# Substitutions in a minibinder against a CENP-V/GFA domain

The target was a CENP-V/GFA domain-containing protein from Alphaproteobacteria.

Target sequence: MKGHCLCGAVTITVPDINEVAVCHCATCRRWGGGPLFTVDHDGKLEIKGEDHIADYQSSDWAERAFCKTCGSHLYYHLKFHDHFALSAGLFQEADLSKLSQQIFIDEKAAYYDLANDTPMLTGEEAFAAFEAANGESD

Starting binder sequence: GGSDEEEIIRLRIELQELRQYLFVLYMLLHKSKDPEKRKQYRREIRGVKARIEAVEERIKELQ

Modelled complex:
Amino acid sequence: MKGHCLCGAVTITVPDINEVAVCHCATCRRWGGGPLFTVDHDGKLEIKGEDHIADYQSSDWAERAFCKTCGSHLYYHLKFHDHFALSAGLFQEADLSKLSQQIFIDEKAAYYDLANDTPMLTGEEAFAAFEAANGESD
Amino acid sequence: GGSDEEEIIRLRIELQELRQYLFVLYMLLHKSKDPEKRKQYRREIRGVKARIEAVEERIKELQ
């Protein structure tokens, strides 16, 4: 599937994905003005217009990318593991049909709720669920 | 004081970034079949959890 920024200077191509997650964390809300709806991608991105991308180094381990021309937010990037949380809004021509989960629900602003019937996890609930799954594997 | 308030703000920003990092590391661990990558993710998870605890303790000290 192909996505692009508002002005079209940046195009990103990833394998077809039909699930969207949403992050309600305070950092995502401060960055974009609301929760971040994401599609996850691991590995290198296929990008046209890389020279139009600006990166904010949000930490030693992560950066947040946006288009220099139009300001469109593109992705959160975990640098050392090539994990990308791509803005789902980039892929409006794709068949994105399912909101799969809401994460960091404990950090959601009080002025909105999503009508979707999804798992809603606090940060601690998500960490505990991952720990339980991995503990059983060990 | 005022310098404590600025430090609390910086620590809360770091805490938010650390929690995002922890979430992504757990997700990568869950998806990975590579024993060496899984070992690396577990090591990083332990380090991030320790830093989260230290930051939370420091915020308590300044409040």
């Amino acid at each position: 599937m192909k996505g692009h920024c508002l002005c079209g200077a940046v195009t990103i191509t990833v394998p077809d994905i039909n699930e969207v997650a949403v992050c309600h964390c305070a950092t995502c809300r401060r960055w974009g003005g609301g929760p971040l709806f994401t599609v996850d991608h691991d590995g290198k991105l296929e990008i046209k217009g890389e020279d139009h991308i600006a990166d904010y180094q949000s930490s030693d381990w992560a950066e947040r990318a946006f288009c220099k021309t139009c300001g469109s937010h593109l992705y959160y990037h975990l640098k050392f593991h090539d994990h990308f949380a791509l803005s789902a809004g980039l892929f409006q021509e794709a068949d994105l049909s399912k909101l799969s989960q809401q994460i960091f629900i404990d950090e959601k602003a009080a002025y909105y709720d999503l009508a979707n019937d999804t798992p809603m996890l606090t940060g601690e609930e998500a960490f505990a669920a991952f720990e339980a799954a991995n503990g059983e594997s060990d | 004081g005022g310098s404590d308030e600025e430090e609390i703000i910086r620590l809360r920003i770091e805490l938010q970034e650390l929690r995002q990092y922890l979430f992504v590391l757990y997700m990568l661990l869950h998806k990975s079949k590579d024993p060496e990558k899984r070992k690396q993710y577990r090591r990083e998870i332990r380090g991030v959890k320790a830093r989260i605890e230290a930051v939370e303790e420091r915020i308590k000290e300044l409040q």

All structures and binding effects described here were predicted by computation, not measured.

## The first helix and the target's acidic patch

Candidate 1 changed E to I at position 17, R to N at position 19 and F to V at position 23. Its predicted effect was to reduce binding sharply. Originally, E17 lay against target W61, R19 formed salt bridges with target D106, E107 and E124, and F23 nestled among target I103, F104, A126 and F130. No reliable pose emerged, plausibly because both charge pairing and hydrophobic bulk were removed.

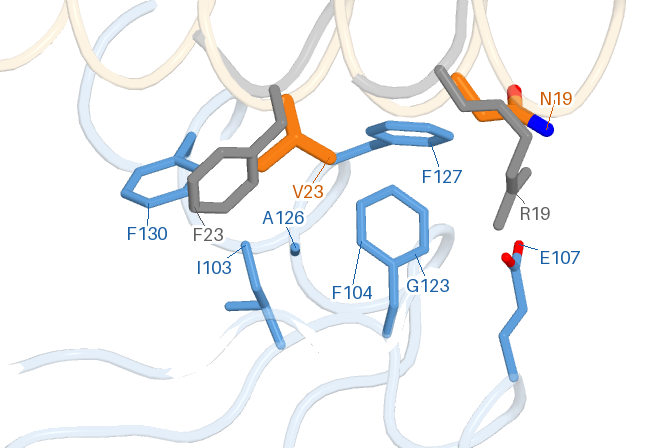
Substitutions F23V and R19N (old side chains gray, new ones orange) are shown with target F104, E107 and F130 (blue). In every panel, a dashed line is a polar contact in that particular model; some don't hold up in repeat predictions, and the text doesn't count them.

Candidate 2 changed E to V at position 17, R to F at position 19 and Y to T at position 41. Against the working design, still the starting sequence, it lost heavily on predicted affinity. Its placement was uncertain, but phenylalanine could not replace arginine's salt bridges, and threonine lacked the ring that had met target H81.

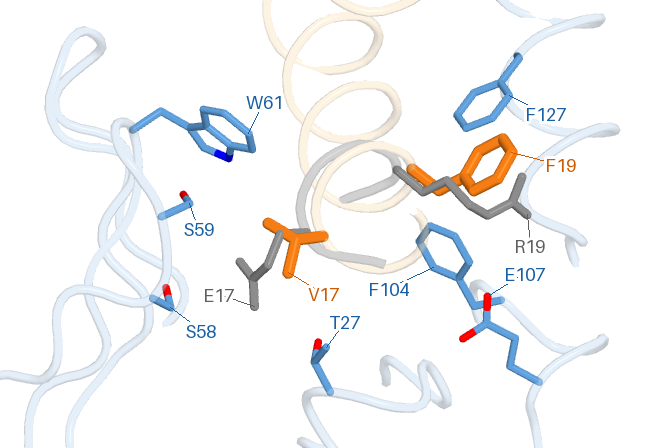
Substitutions R19F and E17V are shown with target W61, F104 and E107.

Candidate 3 changed Y to F at position 21, F to Y at position 23 and V to Q at position 24. Per the model, this probably left affinity about the same, and it was not kept. F21 still touched target W61 and L78, while Y23 added a hydrogen bond to target Q101. Q24 traded target L78 for Y76 and hydrogen-bonded to target H83.

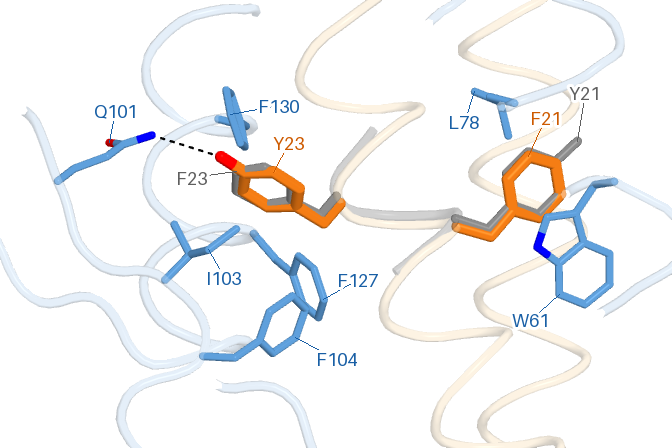
Substitutions F23Y and Y21F are shown with target W61, L78 and Q101.

Candidate 4 changed E to M at position 17 and L to I at positions 18 and 25. In this binder, these substitutions reduced modelled binding. I18 stayed on target W61, I25 reached target H81, and binder M27 gained target F130. M17 only grazed target W61, a loss that may have outweighed those gains.

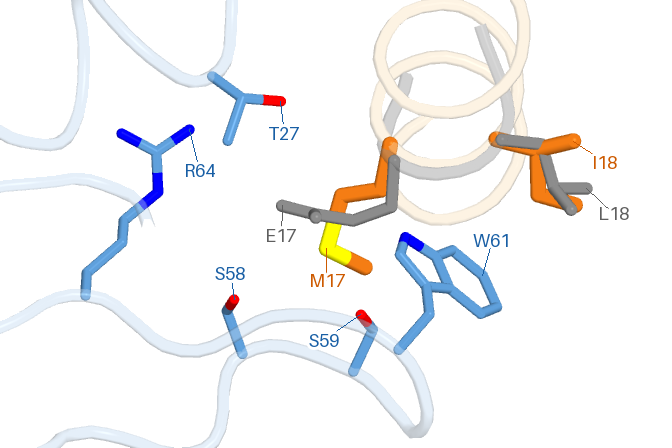
Substitutions E17M and L18I are shown with target T27, S58 and W61.

Candidate 5 changed L to I at position 18, Y to F at position 26 and Y to W at position 41. With these, predicted association seemed to deteriorate badly. Phenylalanine lacked the hydroxyl for Y26's hydrogen bond to target E131, and tryptophan may have crowded target H81. Without a dependable structure, the cause stayed open.

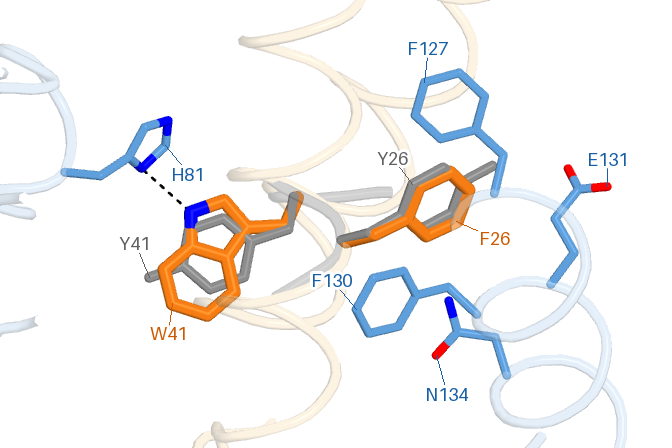
Substitutions Y26F and Y41W are shown with target H81, F130 and E131.

Candidate 6 changed E to L at position 17, R to E at position 19 and K to E at position 49. The computed effect was weaker binding. L17 left target W61 for T27 and S58. Salt bridges gave way to likely repulsion, with E19 near target E107 and E49 near target E131.

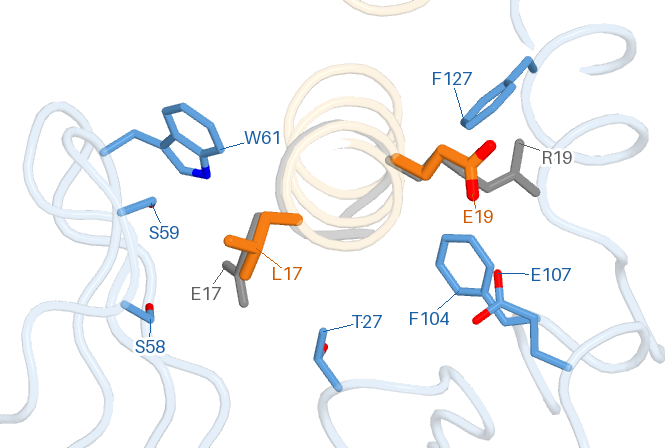
Substitutions R19E and E17L are shown with target T27, S58 and E107.

## The surfaces around target Y76 and F130

Candidate 7 changed Q to E at position 20, L to I at position 22 and F to V at position 23. It fell far behind the working design on predicted affinity and could not be placed reliably. Q20 had touched target Y76, and L22 target F127. Burying a charge at 20 or removing the ring at 23 could each have been costly.

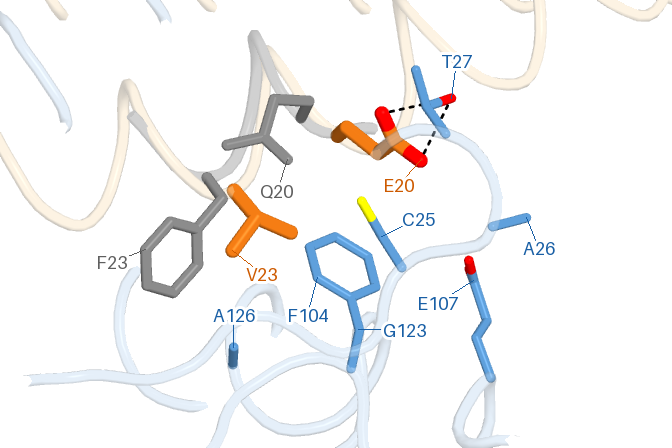
Substitutions F23V and Q20E are shown with target C25, F104 and A126.

Candidate 8 changed Q to T at position 16, Q to V at position 20 and H to T at position 30. Per the model, this probably boosted affinity, and it became the working design. T16 lost a hydrogen bond to target T27 but rested against target C25, A26 and T27. V20 reached target C25 and F104 as well as Y76, suggesting that a compact nonpolar group suited this hydrophobic spot. T30 kept target F130 and added a hydrogen bond to target N134. No substitution could be credited alone.

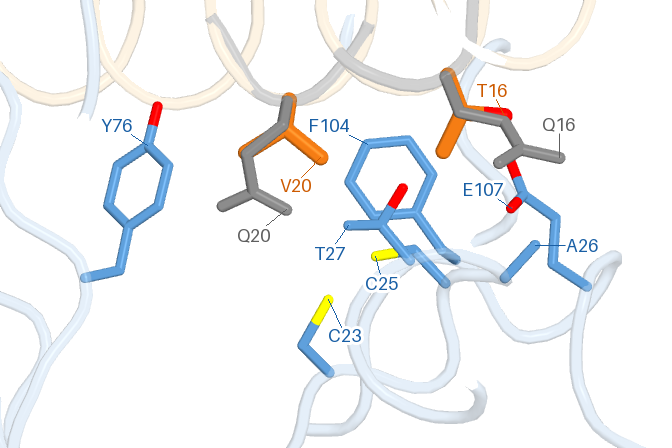
Substitutions Q20V and Q16T are shown with target C25, Y76 and F104.

Candidate 9 changed V to Y at position 24, Y to R at position 26 and R to H at position 42. In this binder, they greatly reduced predicted binding. Y24 added target Y76, while H42 made no lasting contact. R26 paired with target E124 but abandoned target F130 and E131, and binder L29 and T30 lost contacts with target N134. The new salt bridge apparently could not compensate.

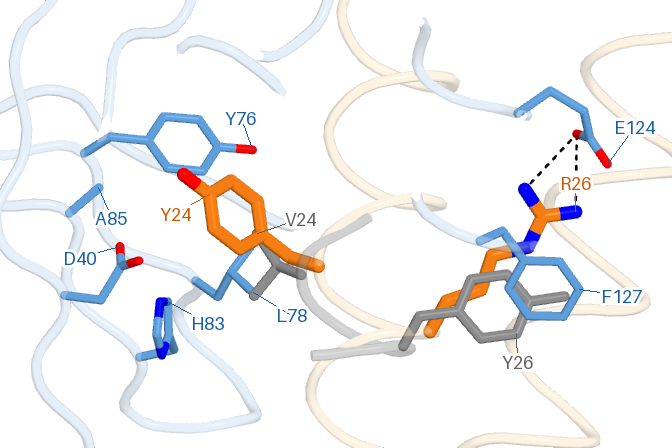
Substitutions Y26R and V24Y are shown with target Y76, E124 and F127.

Candidate 10 changed T to Q at position 16, V to Y at position 20 and T to H at position 30. Modelled association seemed to deteriorate. The reversions restored the hydrogen bond to target T27 and removed the one to target N134. Y20 touched target C23 and Y76 but lost C25 and F104, perhaps being too large for valine's niche.

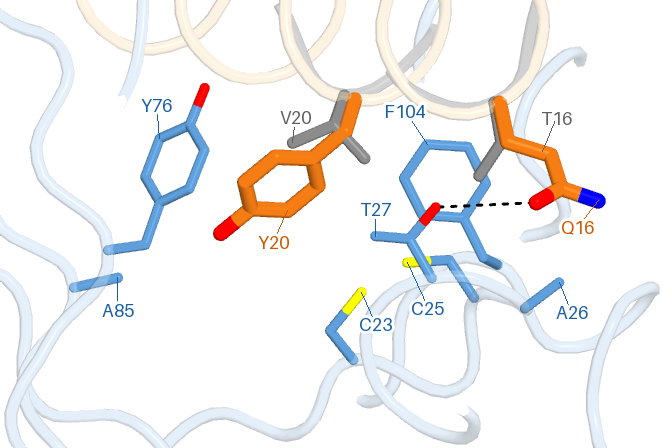
Substitutions V20Y and T16Q are shown with target C23, T27 and Y76.

Candidate 11 changed L to N at position 18, Y to I at position 26 and M to Y at position 27. The predicted result was much weaker binding. N18 set a polar amide against target W61, I26 lost target E131, and Y27 kept target H83 but lost D40. Each may have contributed.

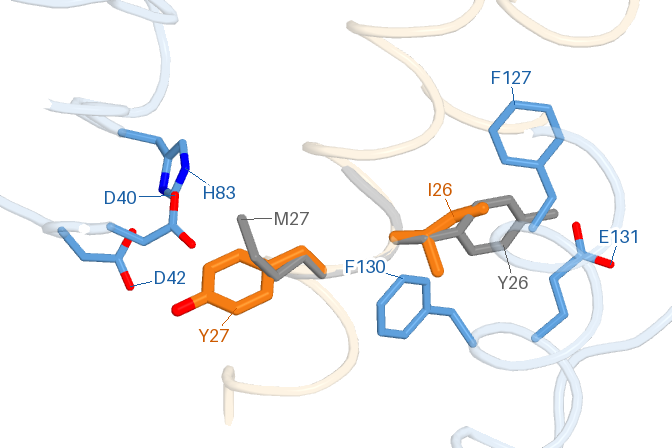
Substitutions Y26I and M27Y are shown with target D40, H83 and E131.

Candidate 12 changed V to Y at position 20, L to M at position 22 and E to S at position 44. Against the working design, it lost on computed affinity. M22 preserved contact with target F127, but Y20 again missed target C25 and F104. Serine was probably too short to maintain E44's hydrogen bond to target H81.

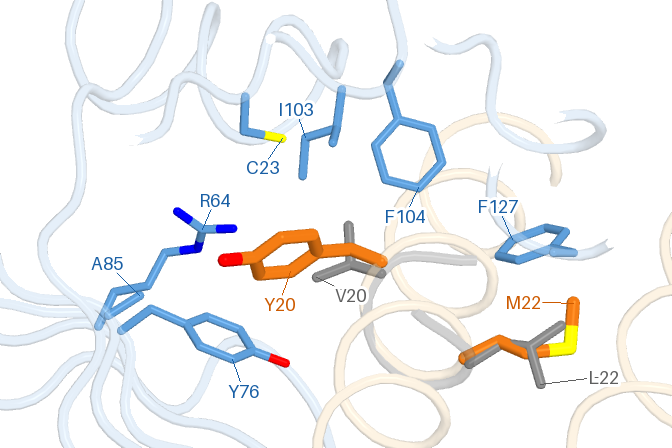
Substitutions V20Y and L22M are shown with target C23, Y76 and F127.

## The target's W61 loop and C-terminal helix

Candidate 13 changed E to R at position 17, R to N at position 19 and L to F at position 22. Per the model, affinity probably dropped steeply. R17 hydrogen-bonded to target Y56 and the S58 backbone, and F22 spread across target A126, F127 and F130. However, N19 formed no salt bridges and the binder shifted, separating F23 from target F130 and Y26 from target F127. The new contacts seemed a poor exchange.

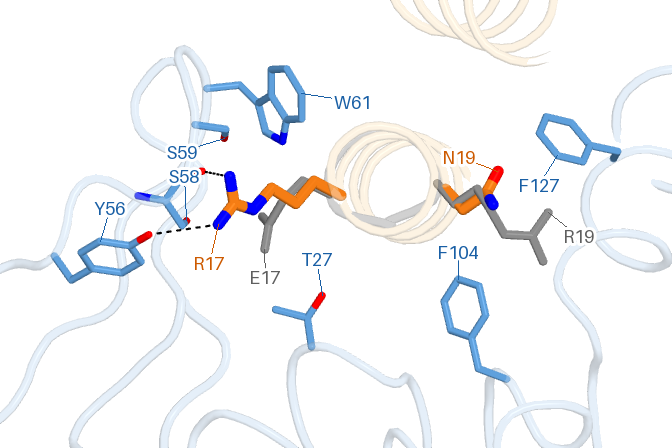
Substitutions E17R and R19N are shown with target Y56, S58 and F104.

Candidate 14 changed F to Y at position 23, Y to M at position 26 and R to S at position 38. In this binder, they left predicted binding essentially unaltered and were not retained. Y23 gained a hydrogen bond to target Q101, while those from Y26 to target E131 and R38 to target N134 disappeared. Flexible M26 still covered target F127, F130 and E131, which may explain its tolerance.

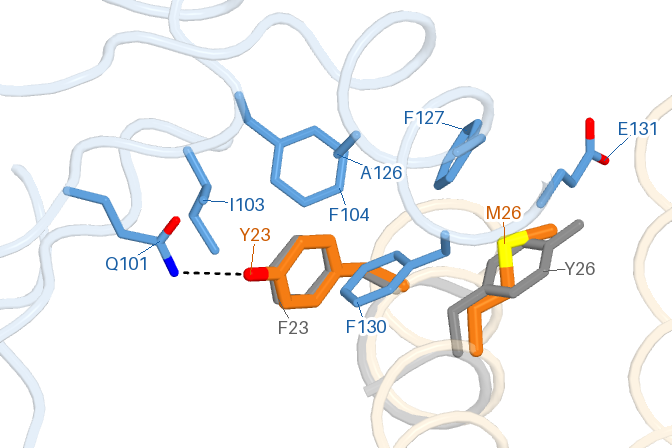
Substitutions F23Y and Y26M are shown with target Q101, F127 and E131.

Candidate 15 changed F to Y at position 23, V to T at position 24 and Y to F at position 41. Modelled association seemed to hold, and the working design stood. Similar in shape to their predecessors, T24 kept target L78 and H83, and F41 kept target H81. Y23 again bonded to target Q101, without evident net benefit.

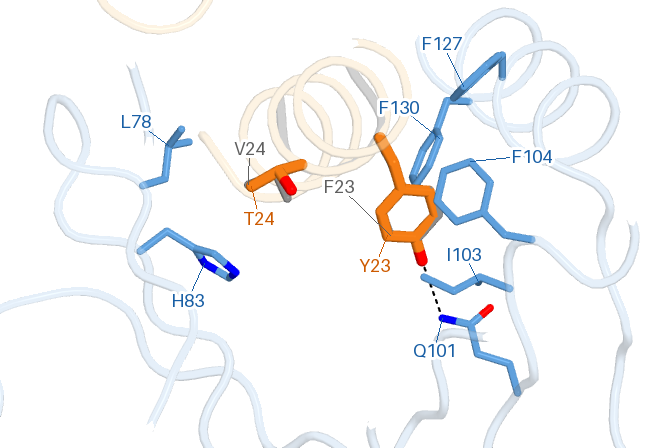
Substitutions F23Y and V24T are shown with target L78, H83 and Q101.

Candidate 16 changed V to L at position 20, Y to I at position 26 and M to S at position 27. The effect was to reduce predicted binding. L20 retained only target Y76, hinting that shape mattered alongside hydrophobicity. I26 again lost target E131, and the short S27 no longer reached target D40 or H83.

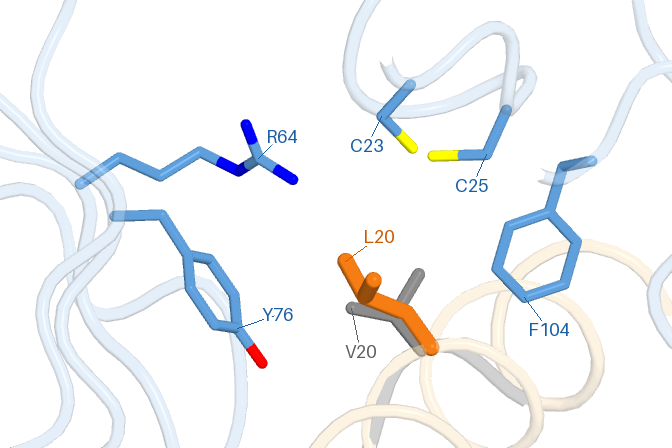
Substitution V20L is shown with target C25, Y76 and F104.

Candidate 17 changed E to R at position 14, F to Y at position 23 and E to R at position 56. It beat the working design on predicted affinity and replaced it. Neither glutamate had made a stable contact, whereas R14 lay against target W61 and R56 formed a salt bridge with target E124. Y23 bonded to target Q101, as in the tied candidates. That pointed toward the arginines, which suit aromatic and acidic partners, although neither was tested alone.

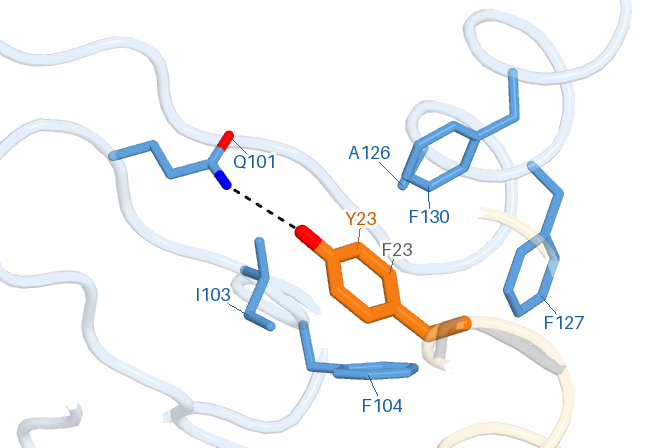
Substitution F23Y is shown with target Q101, I103 and F104.

Candidate 18 changed L to I at position 22, Y to N at position 26 and M to V at position 27. With these, computed association seemed to weaken. I22 kept target F127, but N26 retained only target F130, and V27 left target D40 and H83 for F130. Binder T30 also lost target F130, and R38 its bond to target N134. The smaller side chains probably left this surface underfilled.

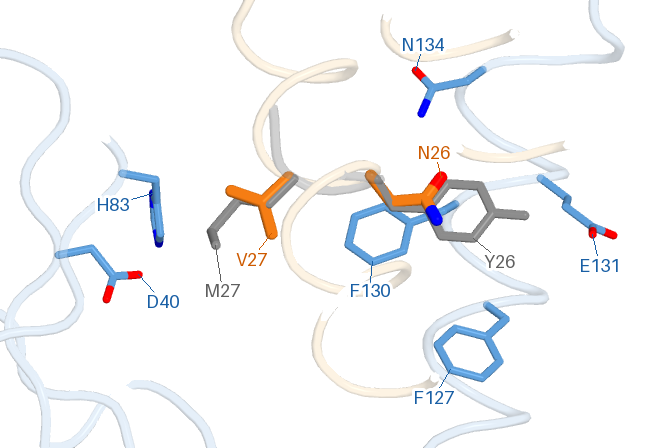
Substitutions Y26N and M27V are shown with target H83, F130 and N134.

## The whole interface

Candidate 17 was the best design, with predicted binding far better than the start. It carried T16, V20 and T30 from candidate 8, plus R14, Y23 and R56.

Final binder sequence: GGSDEEEIIRLRIRLTELRVYLYVLYMLLTKSKDPEKRKQYRREIRGVKARIEAVRERIKELQ

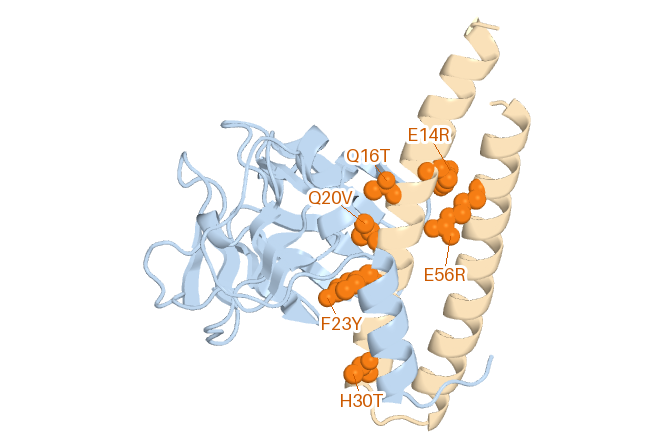
The final complex is shown with the target pale blue, the binder pale orange and side chains differing from the start as orange spheres.

Because substitutions came in groups, preferences at single positions remained inferences. The predictions favored a closely fitted hydrophobic face on the binder's first helix: compact valine at 20 against target C25, Y76 and F104, phenylalanine or tyrosine at 23, tyrosine or methionine at 26 spanning target F127, F130 and E131, and methionine at 27 reaching target D40 and H83. Threonines at 16 and 30 suited the flanks.

Around that face, they favored keeping target W61 covered by R14, E17, L18 and an aromatic residue at 21, and meeting the target's acids with positive charges, especially R19, supported by K49 and R56. They disfavored replacing R19, placing glutamate beside target acids, enlarging V20, and putting short side chains at 23, 26 or 27.